Nanobody replacements against ribosomal processing cysteine protease Prp

The target is ribosomal processing cysteine protease Prp: MINVEITERSIRLSGHACRKASDGIDRACAAVSALTCSLINSLQDLTHDRVQAMAESGMTVIRWENLSDGGKLLVDSWFLGLTDVNREYNCIEFQK

The starting nanobody, numbered sequentially along its chain, is: QVQLVETGGGLVQPGGSLRLSCTASGFTFHDYSMRWVRQAPGKGLEWLSGIDNTGSDTTYADSVKGRFTISRDNAKNTLYLQMNSLQPDDTAVYFCAAAFGLWLIGADDLDSLDYWGQGTQVTVSS

All structures and binding outcomes here are computed predictions, not measurements.

The first design makes the replacement W103F in CDR3, and predicted binding goes up. Trp103 lies against the target's Lys72, Val75 and Asp76, hydrogen bonding to Asp76 and the Lys72 backbone. Phe103 keeps only the packing with Lys72 and Val75, so the smaller ring presumably fits this helix well enough to outweigh the lost bonds. This becomes the working design.

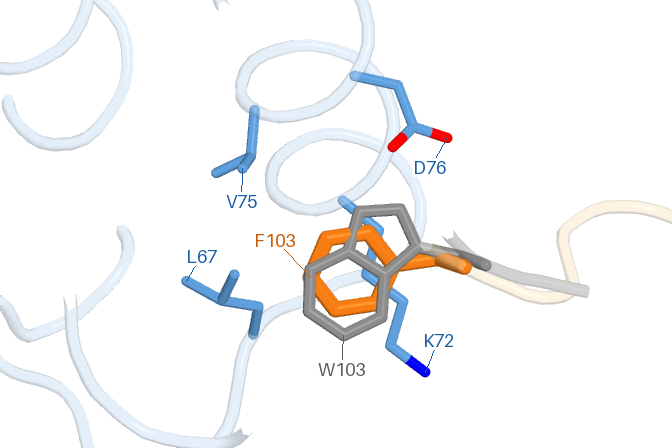
W103F is shown with the old side chain gray, the new one orange, and target Leu67, Lys72, Val75 and Asp76 blue. Dashes in these pictures mark polar contacts in a single prediction; some don't hold up in repeat predictions, and the text doesn't count them.

Combining F100I, L102N and F103L gives a design expected to bind far more loosely than the working design. These CDR3 positions ordinarily cover the target's Ile6, Lys72, Val75, Phe79 and Leu80. With two rings gone and a leucine made polar, no reliable binding mode emerges, though the blame cannot be divided.

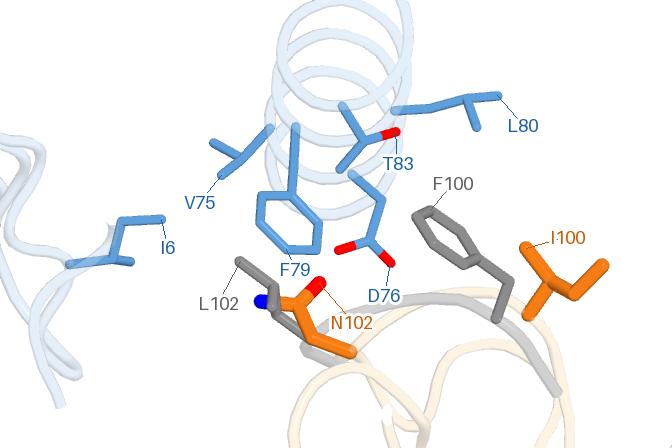
F100I and L102N are overlaid on the earlier pose near target Ile6, Phe79 and Leu80.

In silico, affinity with G101W, L102M and F103I declines sharply, and the nanobody cannot be placed with confidence. Its Gly101 only grazes the target's Asp76, and tryptophan may not fit there, but the two neighboring replacements could also disturb the packing.

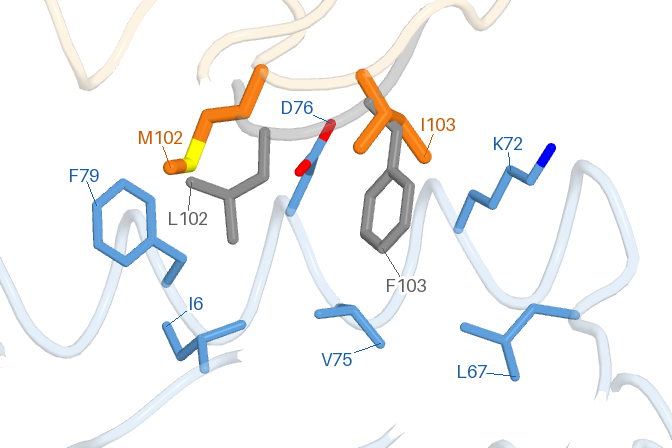
L102M and F103I are overlaid on the earlier pose near target Ile6, Lys72, Val75 and Phe79.

For D31R in CDR1, predicted binding moves steeply downward. Asp31 rests against the target's Phe79, whereas the long, positive arginine leaves no dependable complex to inspect.

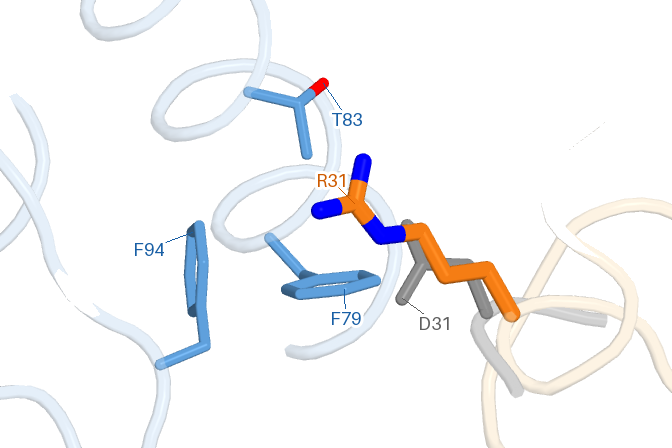
D31R is shown with target Phe79, Thr83 and Phe94.

Next is L102H, predicted to be much looser than the working design. Leu102 packs with the target's Ile6 and Phe79 while its backbone hydrogen bonds to Asp76. The variant has no trustworthy pose, plausibly because a polar ring suits those greasy neighbors poorly.

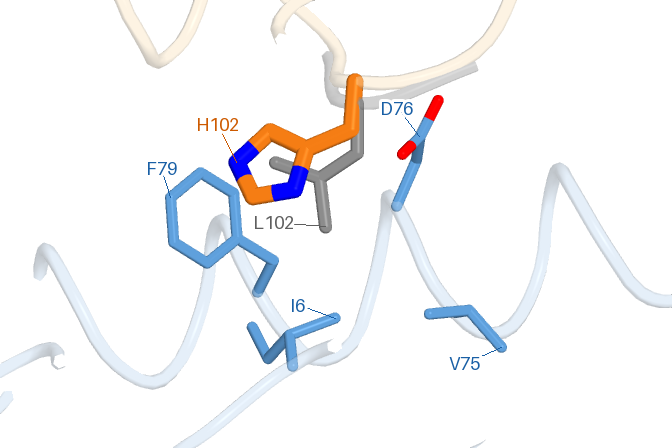
L102H is overlaid on the earlier pose near target Ile6, Asp76 and Phe79.

With F103L alone, computed affinity falls far below the working design. Phe103 leans on the target's Lys72 and Val75, but leucine yields no convincing placement. Being hydrophobic is apparently not enough here, and the ring's shape or reach may matter.

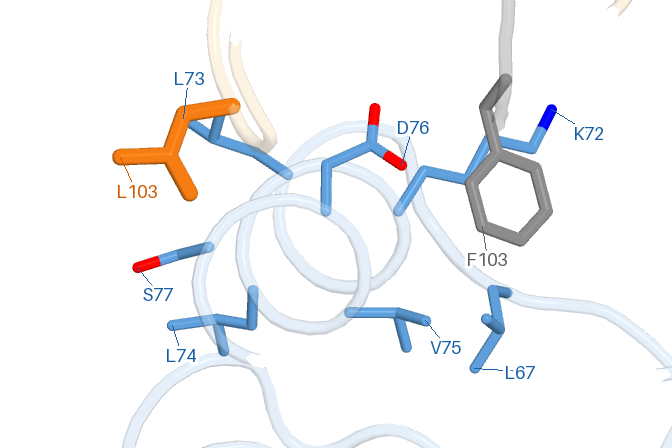
F103L is overlaid on the earlier pose near target Lys72, Val75 and Asp76.

D31V sends predicted binding sharply down. Valine touches the target's Phe79 just as aspartate does, and the binder even adds contacts from His30 to target Lys96 and from Phe103 to target Asp76. The contacts do not explain the loss, though both replacements tried at position 31 remove a negative charge.

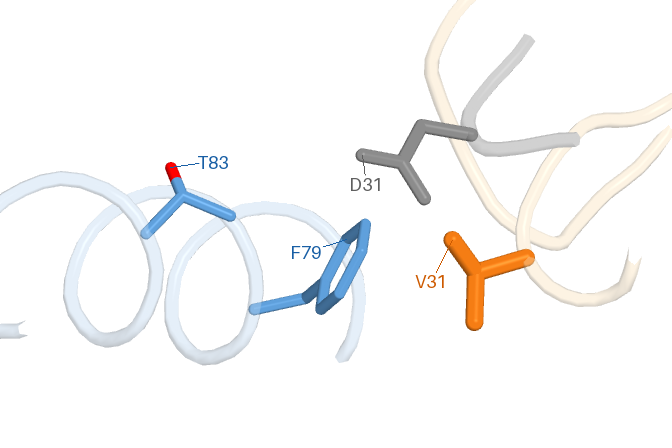
D31V is shown with target Phe79 and Thr83.

Pairing G101I with F103W is expected to loosen binding greatly, and the model finds no secure pose. Tryptophan at 103 is compatible with a bound pose in the starting nanobody, so suspicion falls on the branched isoleucine replacing glycine beside the target's Asp76.

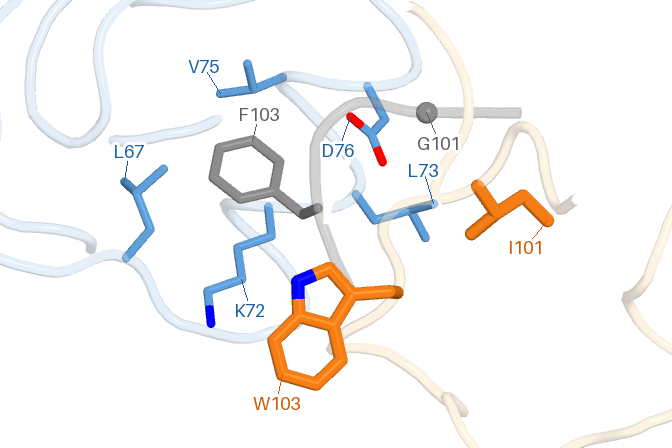
F103W and G101I are overlaid on the earlier pose near target Lys72, Val75 and Asp76.

With H30D in CDR1 and N53A in CDR2, modelled affinity improves greatly. Neither original residue has a steady target contact, and Ala53 has none either. Asp30, however, forms a salt bridge with the target's Lys96, and the binder's Asp31 now does too, while its Ser56 meets target Glu8. Two carboxylates around one lysine are an appealing explanation, although neither replacement is tested alone. Both enter the working design.

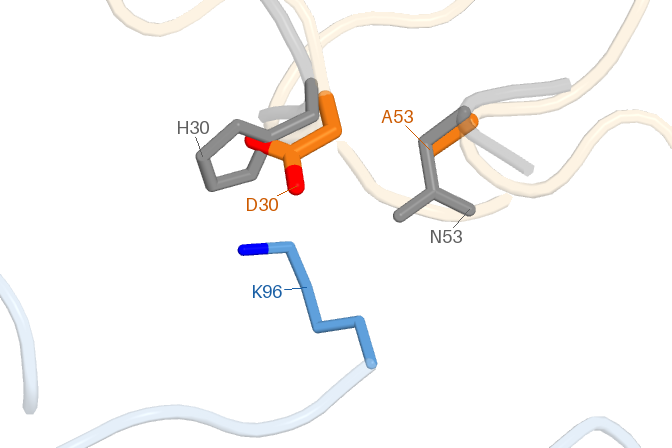
H30D and N53A are shown with target Lys96.

For T54F, G106A and S112N together, predicted binding moves upward. Thr54 in CDR2 has no lasting contact, whereas Phe54 lies across the target's Ile6, Thr7 and Glu8, where a strand runs into a loop. CDR3 positions 106 and 112 stay off the target before and after. The added packing is the likeliest contributor, but it is not isolated, and all three replacements carry forward.

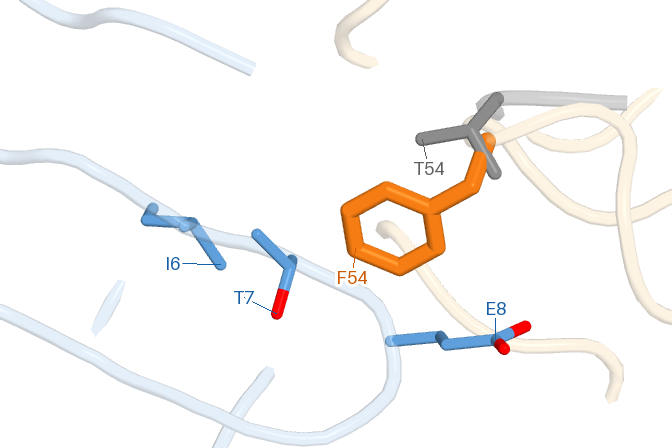
T54F is shown with target Ile6, Thr7 and Glu8.

D31R on this new working design is predicted to bind more loosely. Arginine keeps the contact with the target's Phe79 but gives up the salt bridge to Lys96, and the binder's Asp30 and Leu102 stop packing against that lysine. Charge repulsion is a reasonable reading. A new salt bridge from binder Asp57 to target Lys72 and a contact from Phe103 to target Leu67 evidently do not compensate.

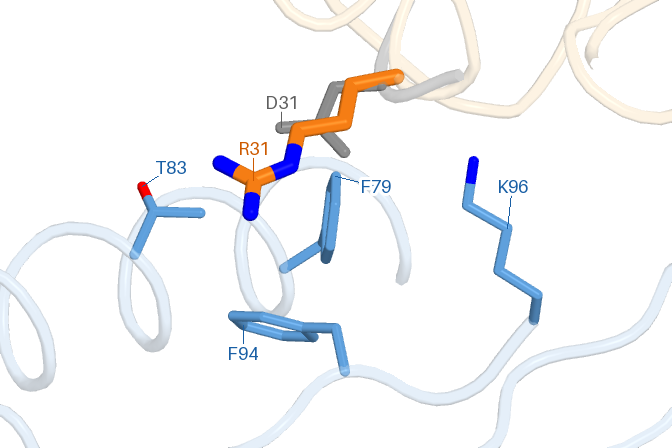
D31R is shown with target Phe79, Phe94 and Lys96.

Computed affinity also declines when D31R comes with A99R and I105T. Both salt bridges to the target's Lys96 disappear, and binder position 99 makes no steady contact as either residue. Ile105 touches the target's Lys72 and Leu73, while the smaller, more polar threonine reaches only Lys72. Since D31R is unfavorable alone, the cost of the other two is unclear.

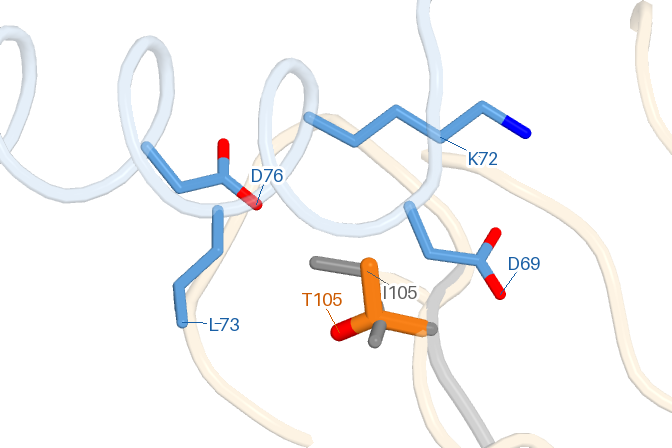
I105T is shown with target Asp69, Lys72, Leu73 and Asp76.

F100W leaves predicted binding about where it is. Tryptophan covers the target's Phe79 and Leu80 as phenylalanine does, suggesting room for either ring. The binder's Asp57 and Phe103 pick up target Lys72 and Leu67 respectively, without evident benefit, and the working design keeps Phe100.

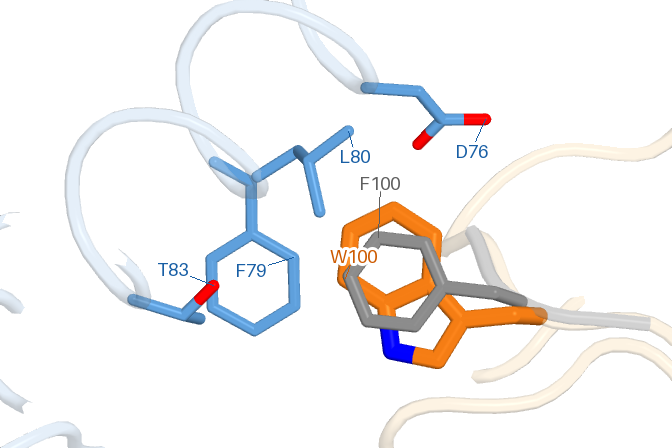
F100W is shown with target Asp76, Phe79, Leu80 and Thr83.

S56R in CDR2 is probably indistinguishable from the working design in modelled affinity. Serine just brushes the target's Glu8, and arginine packs against it without forming a salt bridge. Opposite charges in proximity do not guarantee a gain, and Ser56 stays.

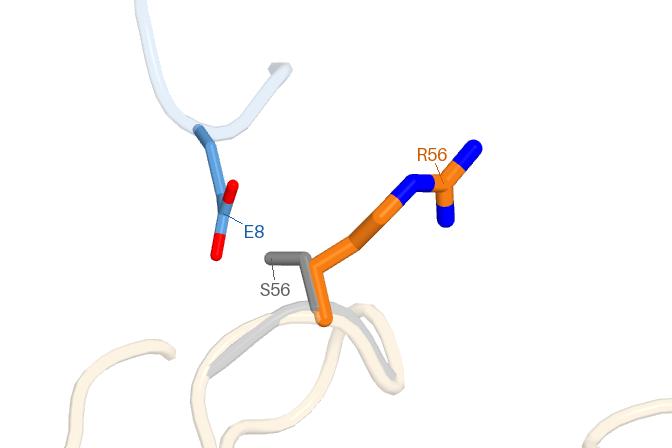
S56R is shown with target Glu8.

In silico, the design with D30W, D31K and F100V loses a great deal of affinity. Trp30 spreads over the target's Phe79, Phe94 and Lys96, and Lys31 still touches Phe79, but both salt bridges to Lys96 are gone. Val100 retains target Leu80 and loses Phe79. The extra bulk seems a poor trade for charge pairing and the ring at 100.

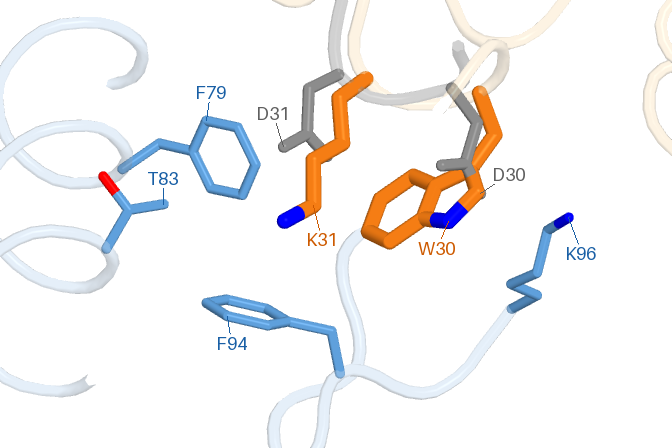
D30W and D31K are shown with target Phe79, Phe94 and Lys96.

With F103N, the predicted direction is downward. Asparagine hydrogen bonds to the target's Asp76 and Lys72 backbone, much as tryptophan does, but loses the packing with Val75. Both hydrogen-bonding residues trail phenylalanine, which suggests that nonpolar fit counts for more at this spot.

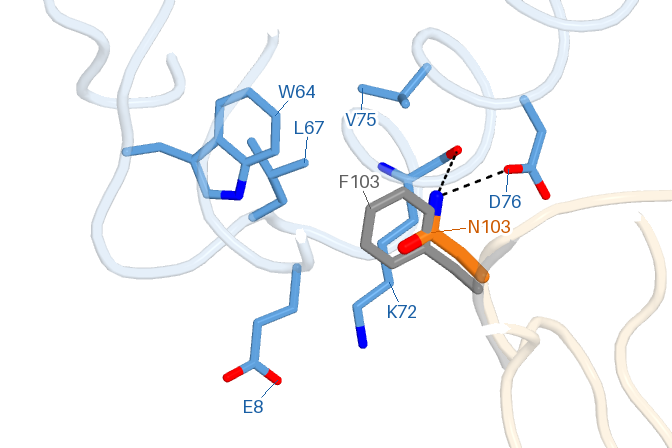
F103N is shown with target Lys72, Val75 and Asp76.

L102I is expected to bind less tightly than the working design. Isoleucine preserves leucine's packing with the target's Ile6, Phe79 and Lys96 and its backbone hydrogen bond to Asp76, while binder Phe103 adds target Leu67 and Asp76. The contacts do not account for the decline; branching closer to the backbone might strain the loop.

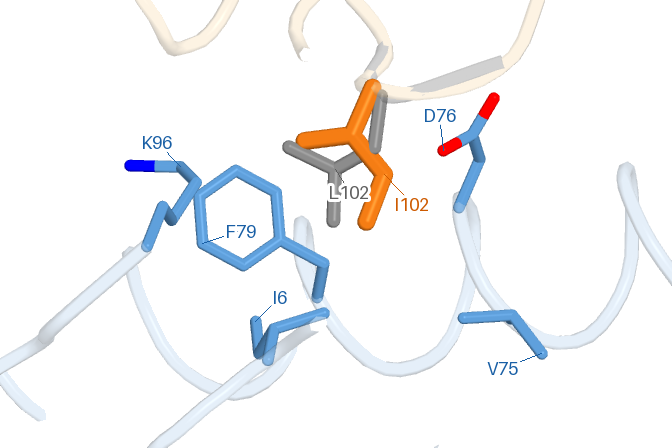
L102I is shown with target Ile6, Asp76, Phe79 and Lys96.

For F100Y, G101A and F103R, computed affinity drops steeply, with no credible bound arrangement. The replacements add a hydroxyl to the ring facing the target's Phe79 and Leu80, a methyl near Asp76, and a positive charge near Lys72. Any of these could contribute.

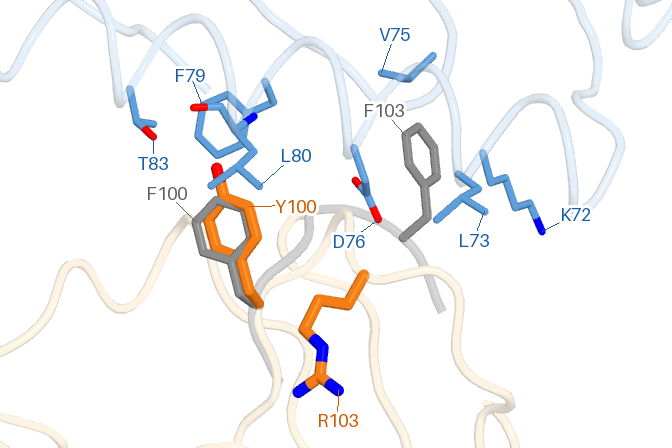
F103R and F100Y are overlaid on the earlier pose near target Lys72, Val75, Phe79 and Leu80.

F54Q with F103H takes predicted binding far downward and leaves the pose uncertain. One phenylalanine normally covers the target's Ile6 through Glu8, and the other its Lys72 and Val75. Making both polar probably sacrifices packing at two separate patches.

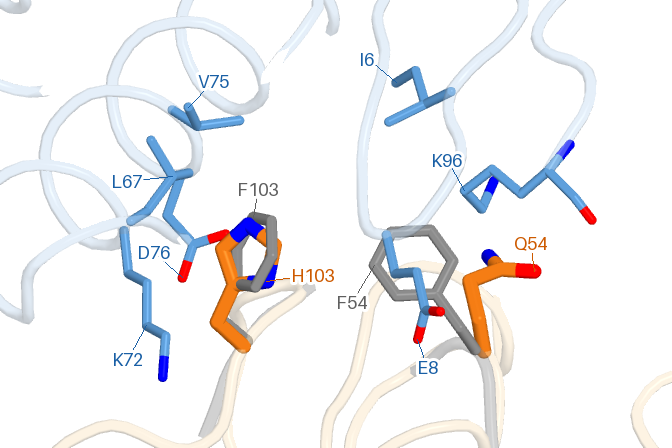
F103H and F54Q are overlaid on the earlier pose near target Ile6, Glu8, Lys72 and Val75.

The best design overall carries H30D, N53A, T54F, W103F, G106A and S112N. It has a confidently modelled interface and is predicted to bind far better than the starting nanobody. Its sequence is: QVQLVETGGGLVQPGGSLRLSCTASGFTFDDYSMRWVRQAPGKGLEWLSGIDAFGSDTTYADSVKGRFTISRDNAKNTLYLQMNSLQPDDTAVYFCAAAFGLFLIAADDLDNLDYWGQGTQVTVSS

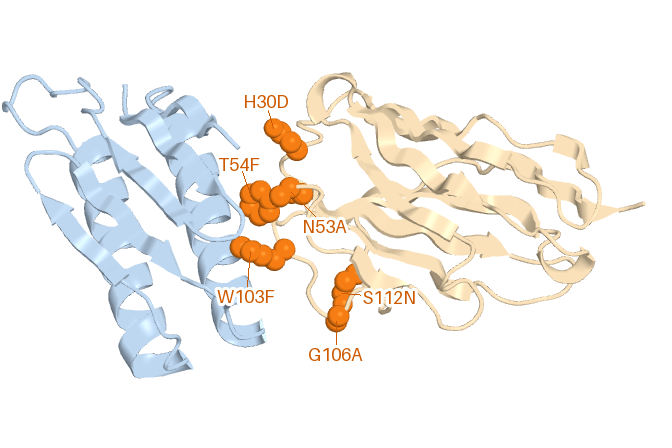
The final complex is shown with the target pale blue, the binder pale orange, and side chains that differ from the start as orange spheres.

For this target, the predictions favor a hydrophobic CDR3 laid along the helical surface from Lys72 to Leu80. On the binder, that means phenylalanine or tryptophan at 100 against target Phe79 and Leu80, leucine at 102 against Ile6 and Phe79 with its backbone bonded to Asp76, and phenylalanine at 103 against Lys72 and Val75. The binder's Gly101 and Ile105 are sensible to keep, though they are only replaced in combinations. Around that core, the favored designs have aspartates at 30 and 31 paired with the target's Lys96, and phenylalanine at 54 over its Ile6 through Glu8.

The predictions argue against losing the negative charge at binder position 31, putting a polar residue or even isoleucine at 102, and trading Phe103 for an aliphatic, polar or larger side chain. They also caution against judging by added contacts alone, since several designs gain a hydrogen bond or salt bridge and are still predicted to bind more weakly.